# Redesigning a minibinder for an ORC1/DEAH AAA+ ATPase domain-containing protein, change by change

The target is the ORC1/DEAH AAA+ ATPase domain-containing protein.

Target sequence: MVATPTNVNLSGKAPLANVGLTLGALSGAMKRPAHLPGIVVLYGPSGLGKSTAATVATVQLQAYYVQAKSSWTRKAVYQSILKVMGIVPAKTIYEMEEQVAGQLAASRRPLIVDECDHLVAKGSIEIVRDIYEASGAAILLIGEEHLPASLSRWERIHNRVLEWVPAQYADMDDARALRDLYCDRVAVADDLLAHIHGGSKGVARRICVNLERAQQAGLELGRKEIGLAAWGKRDLYTGDAPVRTR

Starting binder sequence: RRISFGGRLADLIIKALSADPDKPTPATATIARIREEIDTKSISDLASILLEAVENGEFPGLGSPPFDFEDDDDLKFVVVEFVEVLVVVFSLR

Structure prediction before any mutation:
Amino acid sequence: MVATPTNVNLSGKAPLANVGLTLGALSGAMKRPAHLPGIVVLYGPSGLGKSTAATVATVQLQAYYVQAKSSWTRKAVYQSILKVMGIVPAKTIYEMEEQVAGQLAASRRPLIVDECDHLVAKGSIEIVRDIYEASGAAILLIGEEHLPASLSRWERIHNRVLEWVPAQYADMDDARALRDLYCDRVAVADDLLAHIHGGSKGVARRICVNLERAQQAGLELGRKEIGLAAWGKRDLYTGDAPVRTR
Amino acid sequence: RRISFGGRLADLIIKALSADPDKPTPATATIARIREEIDTKSISDLASILLEAVENGEFPGLGSPPFDFEDDDDLKFVVVEFVEVLVVVFSLR
Repeated sequence: MVATPTNVNLSGKAPLANVGLTLGALSGAMKRPAHLPGIVVLYGPSGLGKSTAATVATVQLQAYYVQAKSSWTRKAVYQSILKVMGIVPAKTIYEMEEQVAGQLAASRRPLIVDECDHLVAKGSIEIVRDIYEASGAAILLIGEEHLPASLSRWERIHNRVLEWVPAQYADMDDARALRDLYCDRVAVADDLLAHIHGGSKGVARRICVNLERAQQAGLELGRKEIGLAAWGKRDLYTGDAPVRTR
Repeated sequence: RRISFGGRLADLIIKALSADPDKPTPATATIARIREEIDTKSISDLASILLEAVENGEFPGLGSPPFDFEDDDDLKFVVVEFVEVLVVVFSLR
């Protein structure tokens, strides 16, 4: 009742690029022709919103999501997946694999393995290949920038990758979406937003911190809007410890 | 922050979004209110709506493991993350 049709109300809530890329890739793997492989790899430096993209993808595609730990044994991989499926684990690895693969095949839900660098480091990543072969499920693997290089040793997994998705740095559309999500007290003008984006180097986490700093500066100045002129010569958050000047 | 609640949080959201329309709950009412106000409220304001529901016992998935409270800031962090995900999910629909 409150929105106009031409306003579409969608303009203030546009999806972040990495959310869209992740959803498109994993959805594409779920709908893939039978002769194509079904593993998708999302990789990149921390702070680019990979965790948010994974969580949104889990909700939207009703995925089973696990986050790998450096302490996981081969048995723990299966047990953790079965726990998120709500299935009591069988006693042997063989039986647990049948449980995981059976559930993935029956539900047609994808599997998301976050921080899979830990599995690659321990050689446990072969379990993911085993699950893929037994289920035919679409699987999203998520890791840091070096994940593709680490996976290159594991040709049986590497040959099952349909799509490599490098996590993107935030562009100005992402910066506008982040402003729309978080700036409720003080409007951040477009010129200050561009300054924040450039100084943040497109790192979404840094953009968020700097948007909060911009709002705080506006409150301190008693303004409902803050632009670049009012921001002045204030420093931006860089993600690094401050340089000691005293 | 790197609190590892993503998948468990997603499961709770899935349950709330998949609720049987013939069996409404206070949790589904809270989600419906958030959806109704999403275009006019900030993340912080929407999180306050959810936090109020949790404090009133109207959202039983929050306040039990792994979302039980040792620290009020941990609950607020989880509630904010919940709302962030909801806002993005609803924007895709």

Nobody has measured binding here; the structures and the effects described are both the output of a structure prediction model.

## 1. V87D, V88W and R93D

All three changes fall at the C-terminal end of the binder. Val87, in the last helix, rests against the target's Leu181. Val88, beside it, contacts the target's Val19 and Val56. Arg93, in the tail, hydrogen-bonds to the target's Gln60.

The mutant is predicted to weaken binding severely, so the starting design remains the current lead. The model no longer settles on a dependable placement, and the new contacts can't be read. A likely contributor is V87D, which sets a charge where a nonpolar side chain met a leucine.

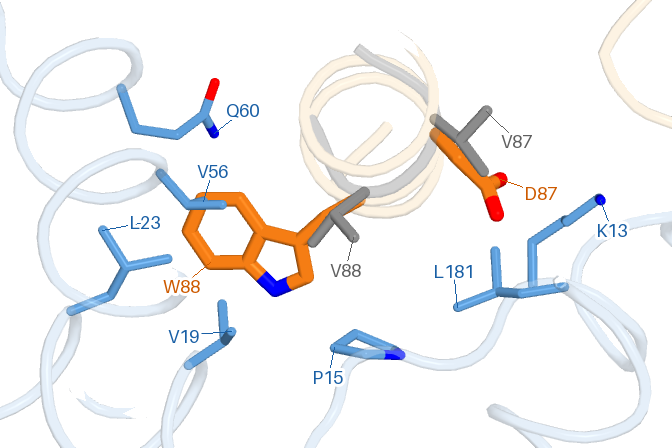
V87D and V88W laid onto the earlier design's pose, with the old side chains in gray, the new ones in orange and target residues including Val19, Val56 and Leu181 in blue. Each close-up shows one of several predicted models, with close polar atoms joined by dashes; the text goes by what most predictions agree on, which may be fewer bonds.

## 2. G6Y, L17V and D39T

Gly6 and Leu17 are in the binder's first helix, and Asp39 is in a loop. All three touch the target only lightly: Gly6 near Thr55 and Tyr65, Leu17 near Val59, Asp39 near Lys13.

By the score, this mutant is far inferior to the current lead, which stands. Again the binder has no reliable placement. Tyrosine is far larger than glycine, so G6Y may crowd the helix against the target, though the other two changes can't be cleared.

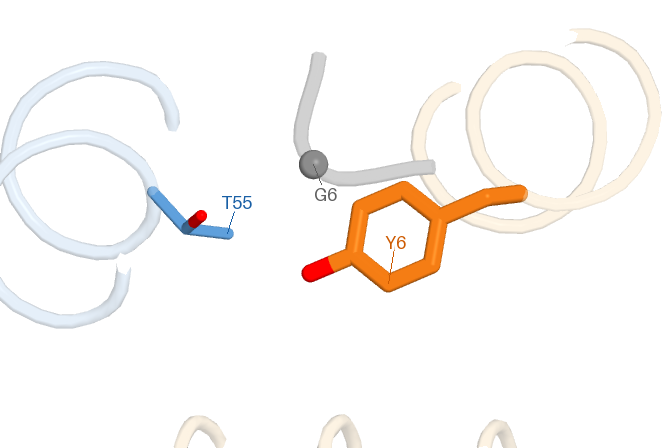
G6Y laid onto the earlier design's pose, with the target's Thr55.

## 3. S4N, G6S and V88I

Ser4, in the N-terminal loop, hydrogen-bonds to the target's Gln67. Gly6 lies lightly against Thr55 and Tyr65, and Val88 contacts Val19 and Val56.

The modelled interface improves greatly, and all three changes are carried forward in a new current lead. Asn4 now hydrogen-bonds to the target's Tyr65 and Asp114 while still touching Gln67. Ser6 hydrogen-bonds to Thr55 and rests against Tyr65. Ile88 meets Pro15 and Val56. Binder Arg8 also no longer sits close to Lys83, which has the same charge. The added polar groups at 4 and 6 probably help, but the three contributions can't be separated.

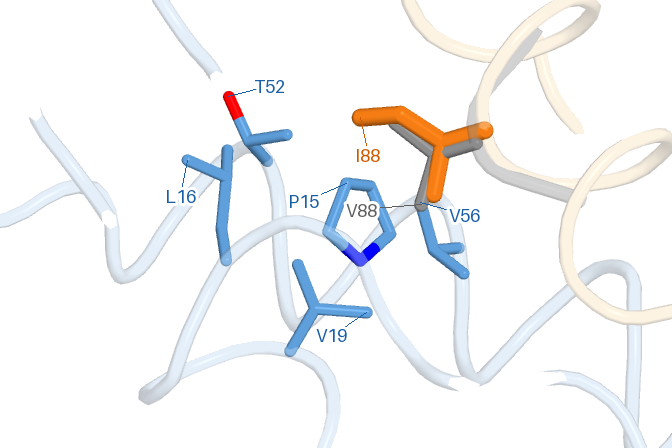
V88I, with the target's Pro15, Leu16, Val19, Thr52 and Val56.

## 4. I14K and L92H

Ile14, in the first helix, lies against the target's Val59. Leu92, at the end of the last helix, touches Ala14 and Gln60.

Together these changes are computed to be highly unfavorable, and the current lead is kept. No trustworthy pose emerges, so there are no new contacts to compare. Both replacements are more polar than the residues they displace, which probably suits these largely nonpolar surroundings poorly.

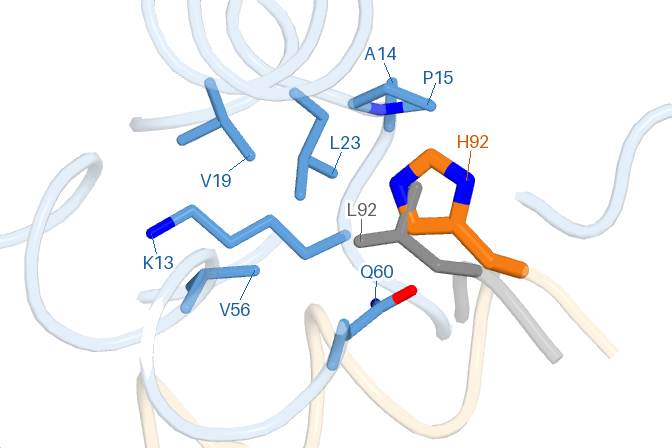
L92H, with target residues including Ala14, Pro15, Val56 and Gln60.

## 5. A10Y and S42H

Ala10, in the first helix, contacts the target's Thr58. Ser42, in a loop, hydrogen-bonds to Asp184.

Binding is predicted to weaken plainly, and neither change is retained. Yet Tyr10 reaches Thr55, Thr58 and Tyr65, and His42 keeps its hydrogen bond to Asp184. The binder shifts: Asp11 gains a salt bridge with the target's Arg109, Arg8 meets Val84, and Ser18 hydrogen-bonds to Gln62. In exchange, Ser6 loses both its contacts and Ile13 leaves Val59. The larger tyrosine may drive the shift, but the contact changes don't settle why the result is worse.

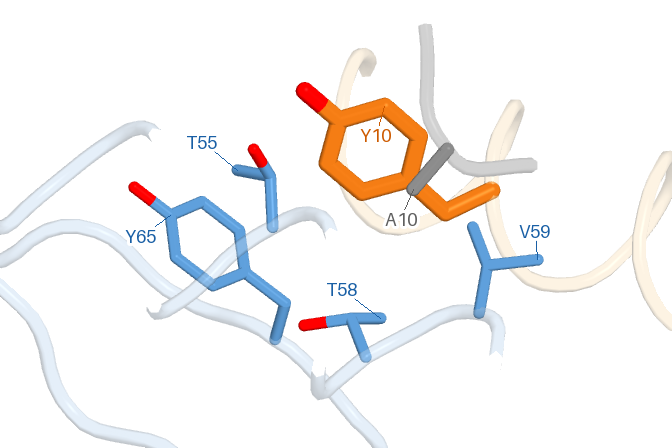
A10Y, with the target's Thr55, Thr58, Val59 and Tyr65.

## 6. G7I, A10N and S42G

Gly7, in the first helix, lies near the target's Tyr65 with little contact. Ala10 touches Thr58, and Ser42 hydrogen-bonds to Asp184.

The score puts this mutant far below the current lead, which is unchanged. The model can't place the binder with any assurance. S42G removes the side chain that bonded to Asp184, a probable cost, though any of the three changes could be responsible.

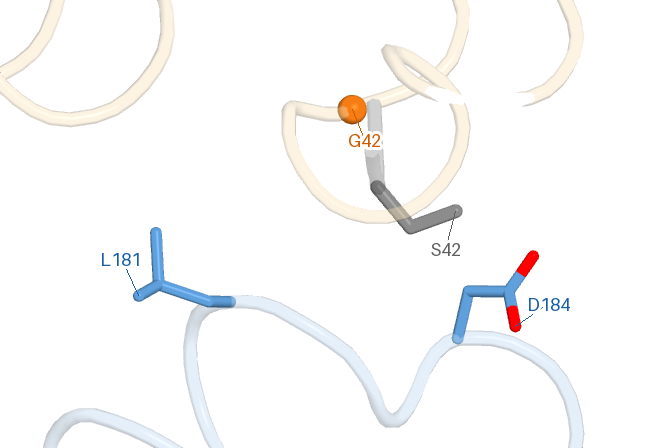
S42G laid onto the earlier design's pose, with the target's Leu181 and Asp184.

## 7. A10S, I14R and E84Q

Ala10 and Ile14 contact the target's Thr58 and Val59 from the first helix. Glu84, in the last helix, hydrogen-bonds to Tyr182 and rests against it.

The modelled interface deteriorates badly, and the current lead holds. Ser10 still touches Thr58, and Gln84 keeps both its hydrogen bond and its contact with Tyr182. Position 14 differs most: Arg14 loses Val59 and comes close to the target's Arg109. Repulsion between the two positive charges is a plausible reason for much of the loss.

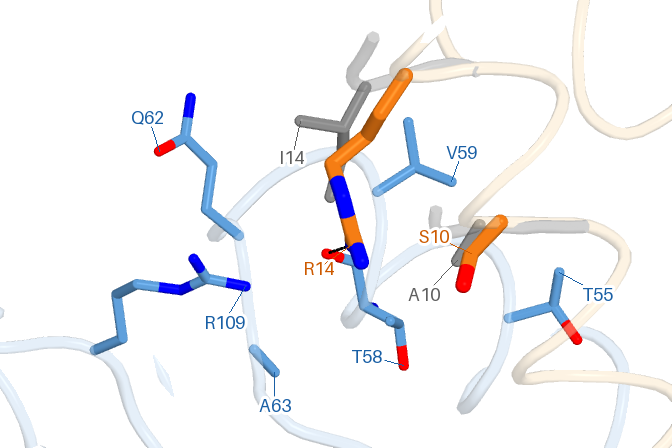
I14R and A10S, with target residues including Thr58, Val59, Gln62 and Arg109.

## 8. V85I and E84D

These neighbors sit in the last helix. Val85 touches the target's Thr55 and Val56, while Glu84 hydrogen-bonds to Tyr182.

This pair is computed to be plainly unfavorable and isn't adopted. Ile85 nevertheless keeps its contacts and adds Thr52, and Asp84 still bonds to Tyr182. Elsewhere, a hydrogen bond between the backbones of binder Ile43 and target Leu181 disappears. The contacts don't give a clear explanation.

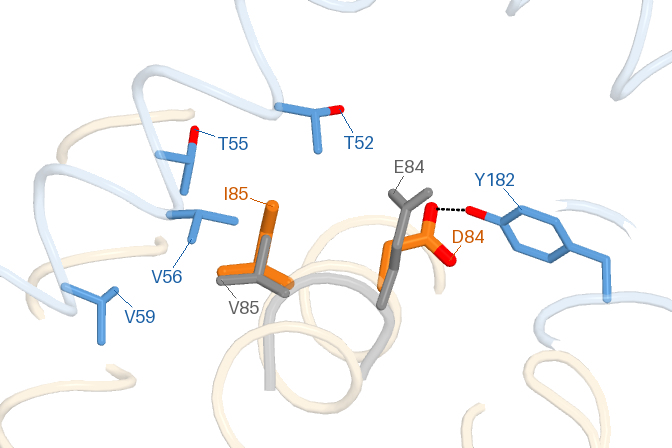
V85I and E84D, with target residues including Thr52, Thr55, Val56 and Tyr182.

## 9. V89I and L92Q

Val89 and Leu92 share the last helix. Val89 lies on the target's Val59 and Gln60; Leu92 touches Ala14 and Gln60.

The mutant is inferior by the score, and the current lead survives. Ile89 preserves both of its predecessor's contacts. Gln92 doesn't: it leaves Ala14 and only grazes Val19, Leu23 and Gln60. Glutamine's polarity probably makes it a poorer partner for this mostly nonpolar patch.

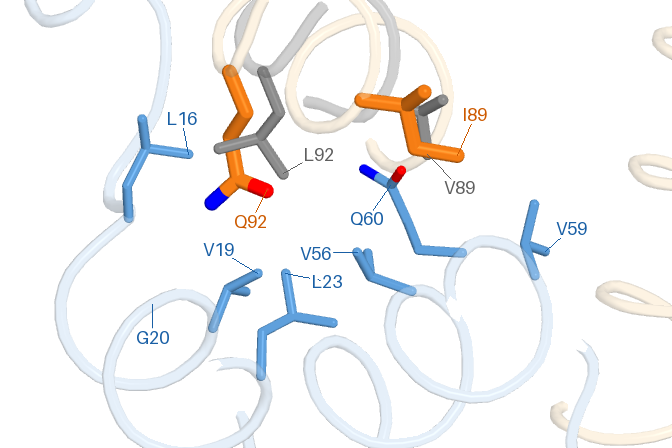
V89I and L92Q, with target residues including Val19, Leu23, Val59 and Gln60.

## 10. E84F and L92D

Glu84 hydrogen-bonds to the target's Tyr182, and Leu92 contacts Ala14 and Gln60.

Binding is predicted to weaken clearly; the current lead is not replaced. Phe84 gives up the hydrogen bond and turns to Leu16, Thr52 and Leu181. Asp92 has only slight contact with the target's Asn7 and Val8. The binder also moves, bringing Val80 to Tyr182 and Ile88 to Val19, while Ser6 hydrogen-bonds to the backbone of Ser51. A charge at 92 probably fits poorly beside nonpolar residues.

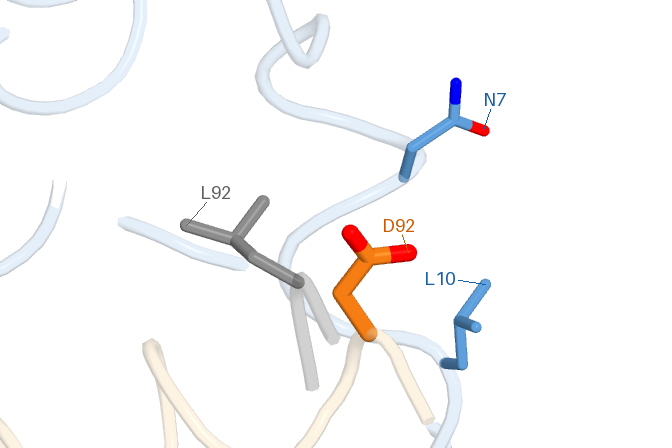
L92D, with the old binder laid onto the new pose and the target's Asn7 and Leu10 shown.

## 11. N4Q, E84V and L92M

Asn4 hydrogen-bonds to the target's Tyr65 and Asp114, Glu84 hydrogen-bonds to Tyr182, and Leu92 touches Ala14 and Gln60.

The score hardly moves: this mutant is level with the current lead and doesn't displace it. Gln4 makes only faint contact with Gln67. Val84 swaps the hydrogen bond for contacts with Leu181 and Tyr182, and Met92 meets Ala14, Pro15 and Leu23. The pose shifts, costing the hydrogen bonds from Ser42 and the Ile43 backbone, while the Ser44 backbone gains one to Asp184. Methionine is nonpolar like leucine, which may help position 92 tolerate it.

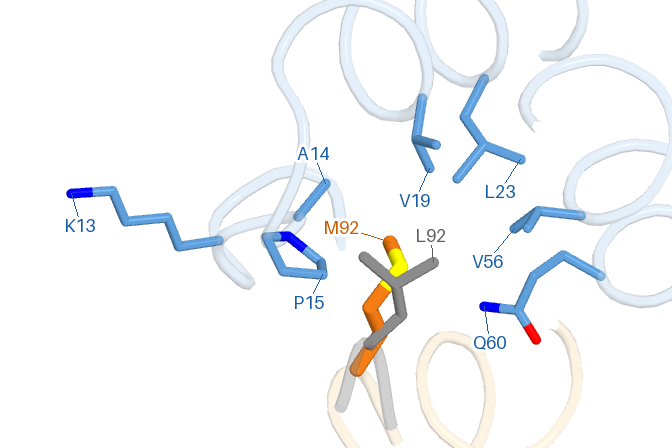
L92M, with target residues including Ala14, Pro15, Leu23 and Gln60.

## 12. I13L, I14R and R93Q

Ile13 and Ile14 both lie against the target's Val59. Arg93 hydrogen-bonds to Gln60.

These changes are predicted to weaken binding drastically, and none is kept. Leu13 makes only light contact with Thr55 and Val59. Arg14 reaches Gln62 but again approaches the positively charged Arg109. Gln93 finds no lasting partner, and Ser6 loses its hydrogen bond to Thr55. Charge repulsion at position 14 is a reasonable suspect, without excluding the other changes.

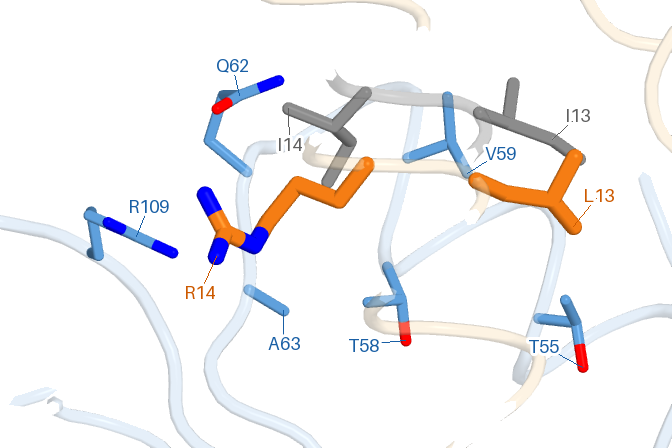
I14R and I13L, with target residues including Val59, Gln62 and Arg109.

## 13. S6T, V85W and R93S

Ser6 hydrogen-bonds to the target's Thr55 and rests against Tyr65. Val85 contacts Thr55 and Val56, and Arg93 hydrogen-bonds to Gln60.

The modelled interface deteriorates plainly, leaving the current lead in place. Thr6 keeps Tyr65 but loses the bond to Thr55, and Ser93 has no stable contact. Trp85 gains Val59 while keeping its earlier neighbors. As the pose shifts, Ala10 leaves Thr58 and Ile13 leaves Val59, although the Arg8 side chain gains a hydrogen bond to the backbone of Val84. Tryptophan's bulk may be what disturbs the fit.

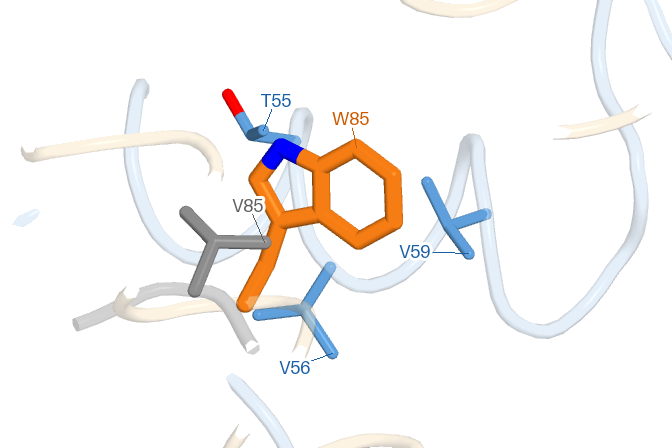
V85W, with the target's Thr55, Val56 and Val59.

## 14. N4S, S42M and L92F

Asn4 hydrogen-bonds to the target's Tyr65 and Asp114, Ser42 to Asp184. Leu92 contacts Ala14 and Gln60.

Compared with the current lead, which stays, this mutant is vastly inferior by the score. Ser4 retains only Gln67. Met42 still touches Asp184 but no longer hydrogen-bonds to it. Phe92 moves to Pro15, Val19 and Leu23, and the whole pose shifts. The lost hydrogen bonds probably matter, but the share due to each change is unknown.

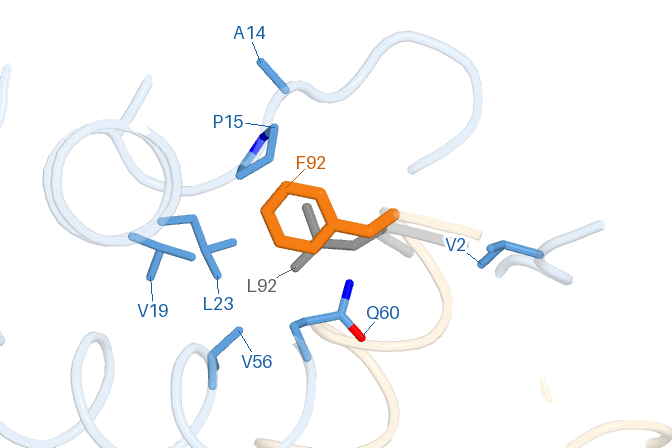
L92F, with target residues including Ala14, Pro15, Val19, Leu23 and Gln60.

## 15. L9E and V85D

Leu9, in the first helix, has no lasting contact with the target. Val85, in the last, touches Thr55 and Val56.

The double change is computed to be extremely unfavorable, so the current lead continues. The binder's placement can't be trusted, and contacts can't be assigned. Aspartate at 85 would bring a charge to the nonpolar Val56, a likely penalty, but L9E may also contribute.

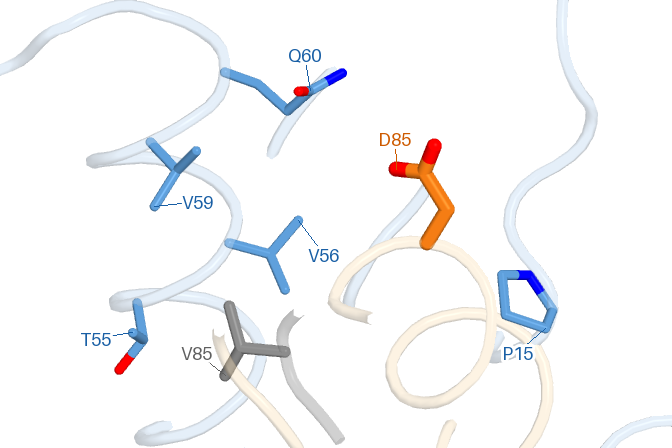
V85D laid onto the earlier design's pose, with target residues including Thr55, Val56 and Val59.

## 16. L17F, E84W and R93G

Leu17 only skims the target's Val59. Glu84 hydrogen-bonds to Tyr182, and Arg93 to Gln60.

Binding is predicted to weaken very markedly, and the current lead is retained. Phe17 makes firmer contact with Val59, and Trp84 touches Leu178, Leu181 and Tyr182, but the hydrogen bonds from 84 and 93 are gone. The shifted pose also separates Val85 from Val56 and Val89 from Gln60. The larger nonpolar contacts apparently don't repay those losses.

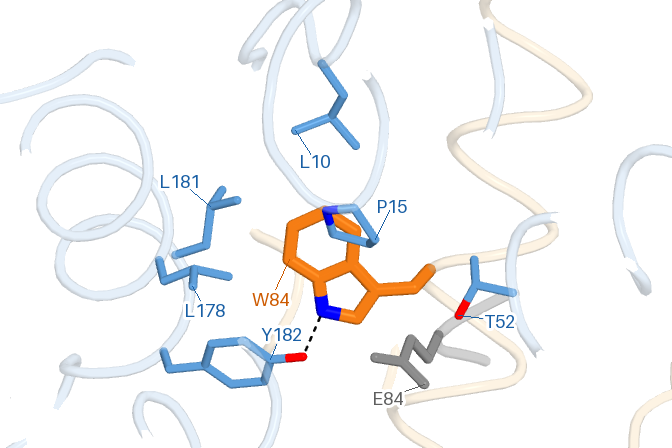
E84W, with target residues including Thr52, Leu178, Leu181 and Tyr182.

## 17. E58D and S91R

Glu58 is in a loop with no lasting contact with the target. Ser91, near the end of the last helix, just brushes Pro15.

This mutant is far superior by the score, and both changes pass into a new current lead. Asp58 still has no stable contact, and Arg91 lies only lightly against Asp180 and Leu181. The pose shifts: Asn4 now touches Val66 and its side chain hydrogen-bonds to the backbone of Gln67, while Ser6 loses its bond to Thr55 and Ala10 leaves Thr58. Arg91's charge may be attracted to Asp180, but such slight contact doesn't explain so large a gain.

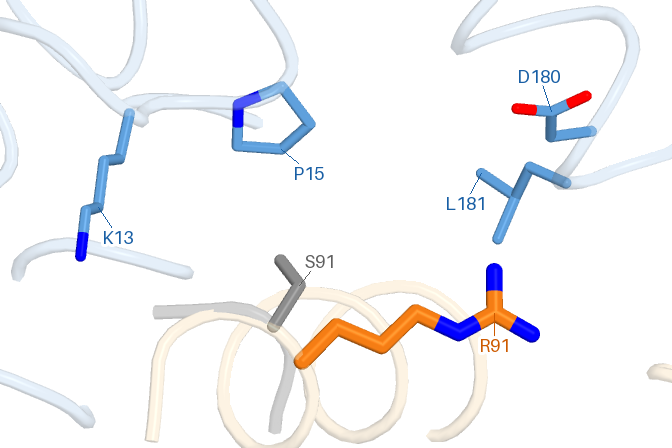
S91R, with the target's Lys13, Pro15, Asp180 and Leu181.

## 18. S6G, S18M and I88L

Ser6 now rests against the target's Tyr65 without a hydrogen bond. Ser18, in the first helix, hydrogen-bonds to Gln62. Ile88 contacts Pro15, Val56 and Leu181.

The combination is predicted to weaken binding profoundly, and the current lead remains. Gly6 has no stable contact. Met18 trades the hydrogen bond for contact with Val2, and Leu88 gains Leu16 but loses Leu181. Replacing polar Ser18 with nonpolar methionine probably costs something, though all three changes are candidates.

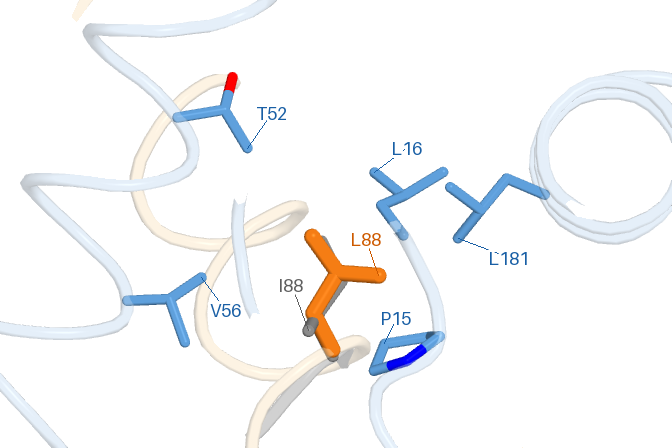
I88L, with the target's Pro15, Leu16, Thr52, Val56 and Leu181.

## The best design

The overall best is the mutant carrying S4N, G6S, V88I, E58D and S91R. It is predicted to bind far more strongly than the starting design, and its interface is modelled with confidence.

Final binder sequence: RRINFSGRLADLIIKALSADPDKPTPATATIARIREEIDTKSISDLASILLEAVENGDFPGLGSPPFDFEDDDDLKFVVVEFVEVLVIVFRLR

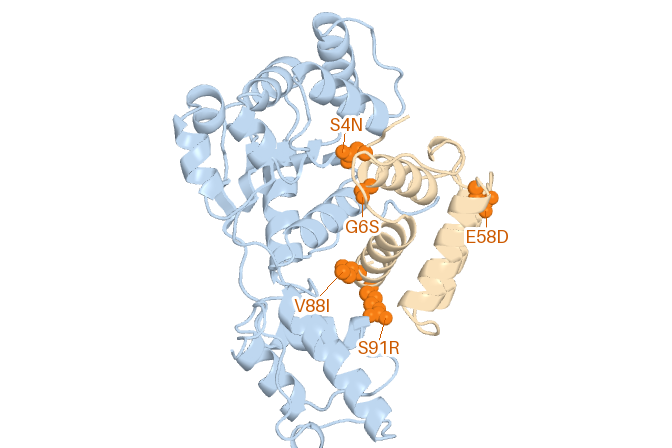
The whole final complex, with the target in pale blue, the binder in pale orange and the side chains that differ from the start as orange spheres.

## What this target wants from a binder

The predictions favor a nonpolar face on the binder's last helix. Val85, Val87, Ile88, Val89 and Leu92 meet a target surface that includes Pro15, Thr55, Val56, Val59 and Leu181. Medium-sized nonpolar side chains suit it best. Mutants with a charge at 85, 87 or 92 all lose, as do those with tryptophan at 85 or 88. Shape may matter too: isoleucine at 88 belongs to a winning set, leucine to a losing one. At 92, methionine appears in a mutant that breaks even, while histidine, glutamine, aspartate and phenylalanine appear only in losers.

On the first helix, position 14 favors isoleucine. Every mutant with lysine or arginine there does far worse, and where the pose can be read, arginine sits near the target's Arg109. Binder Asp11, by contrast, forms a salt bridge with that arginine in the final model.

Polar side chains belong around the edges. Asn4 and Ser18 hydrogen-bond to the target in the final model, as does Glu84, whose partner is Tyr182. Ser42 lies against Asp184, and no mutant replacing it wins. Glu84 isn't strictly essential, since a mutant with valine there holds level.

These lessons remain provisional, because every mutant combines at least two changes. The safest reading is to keep the nonpolar face intact, avoid positive charge near Arg109, and treat the gain from E58D with S91R as real in the model but unexplained.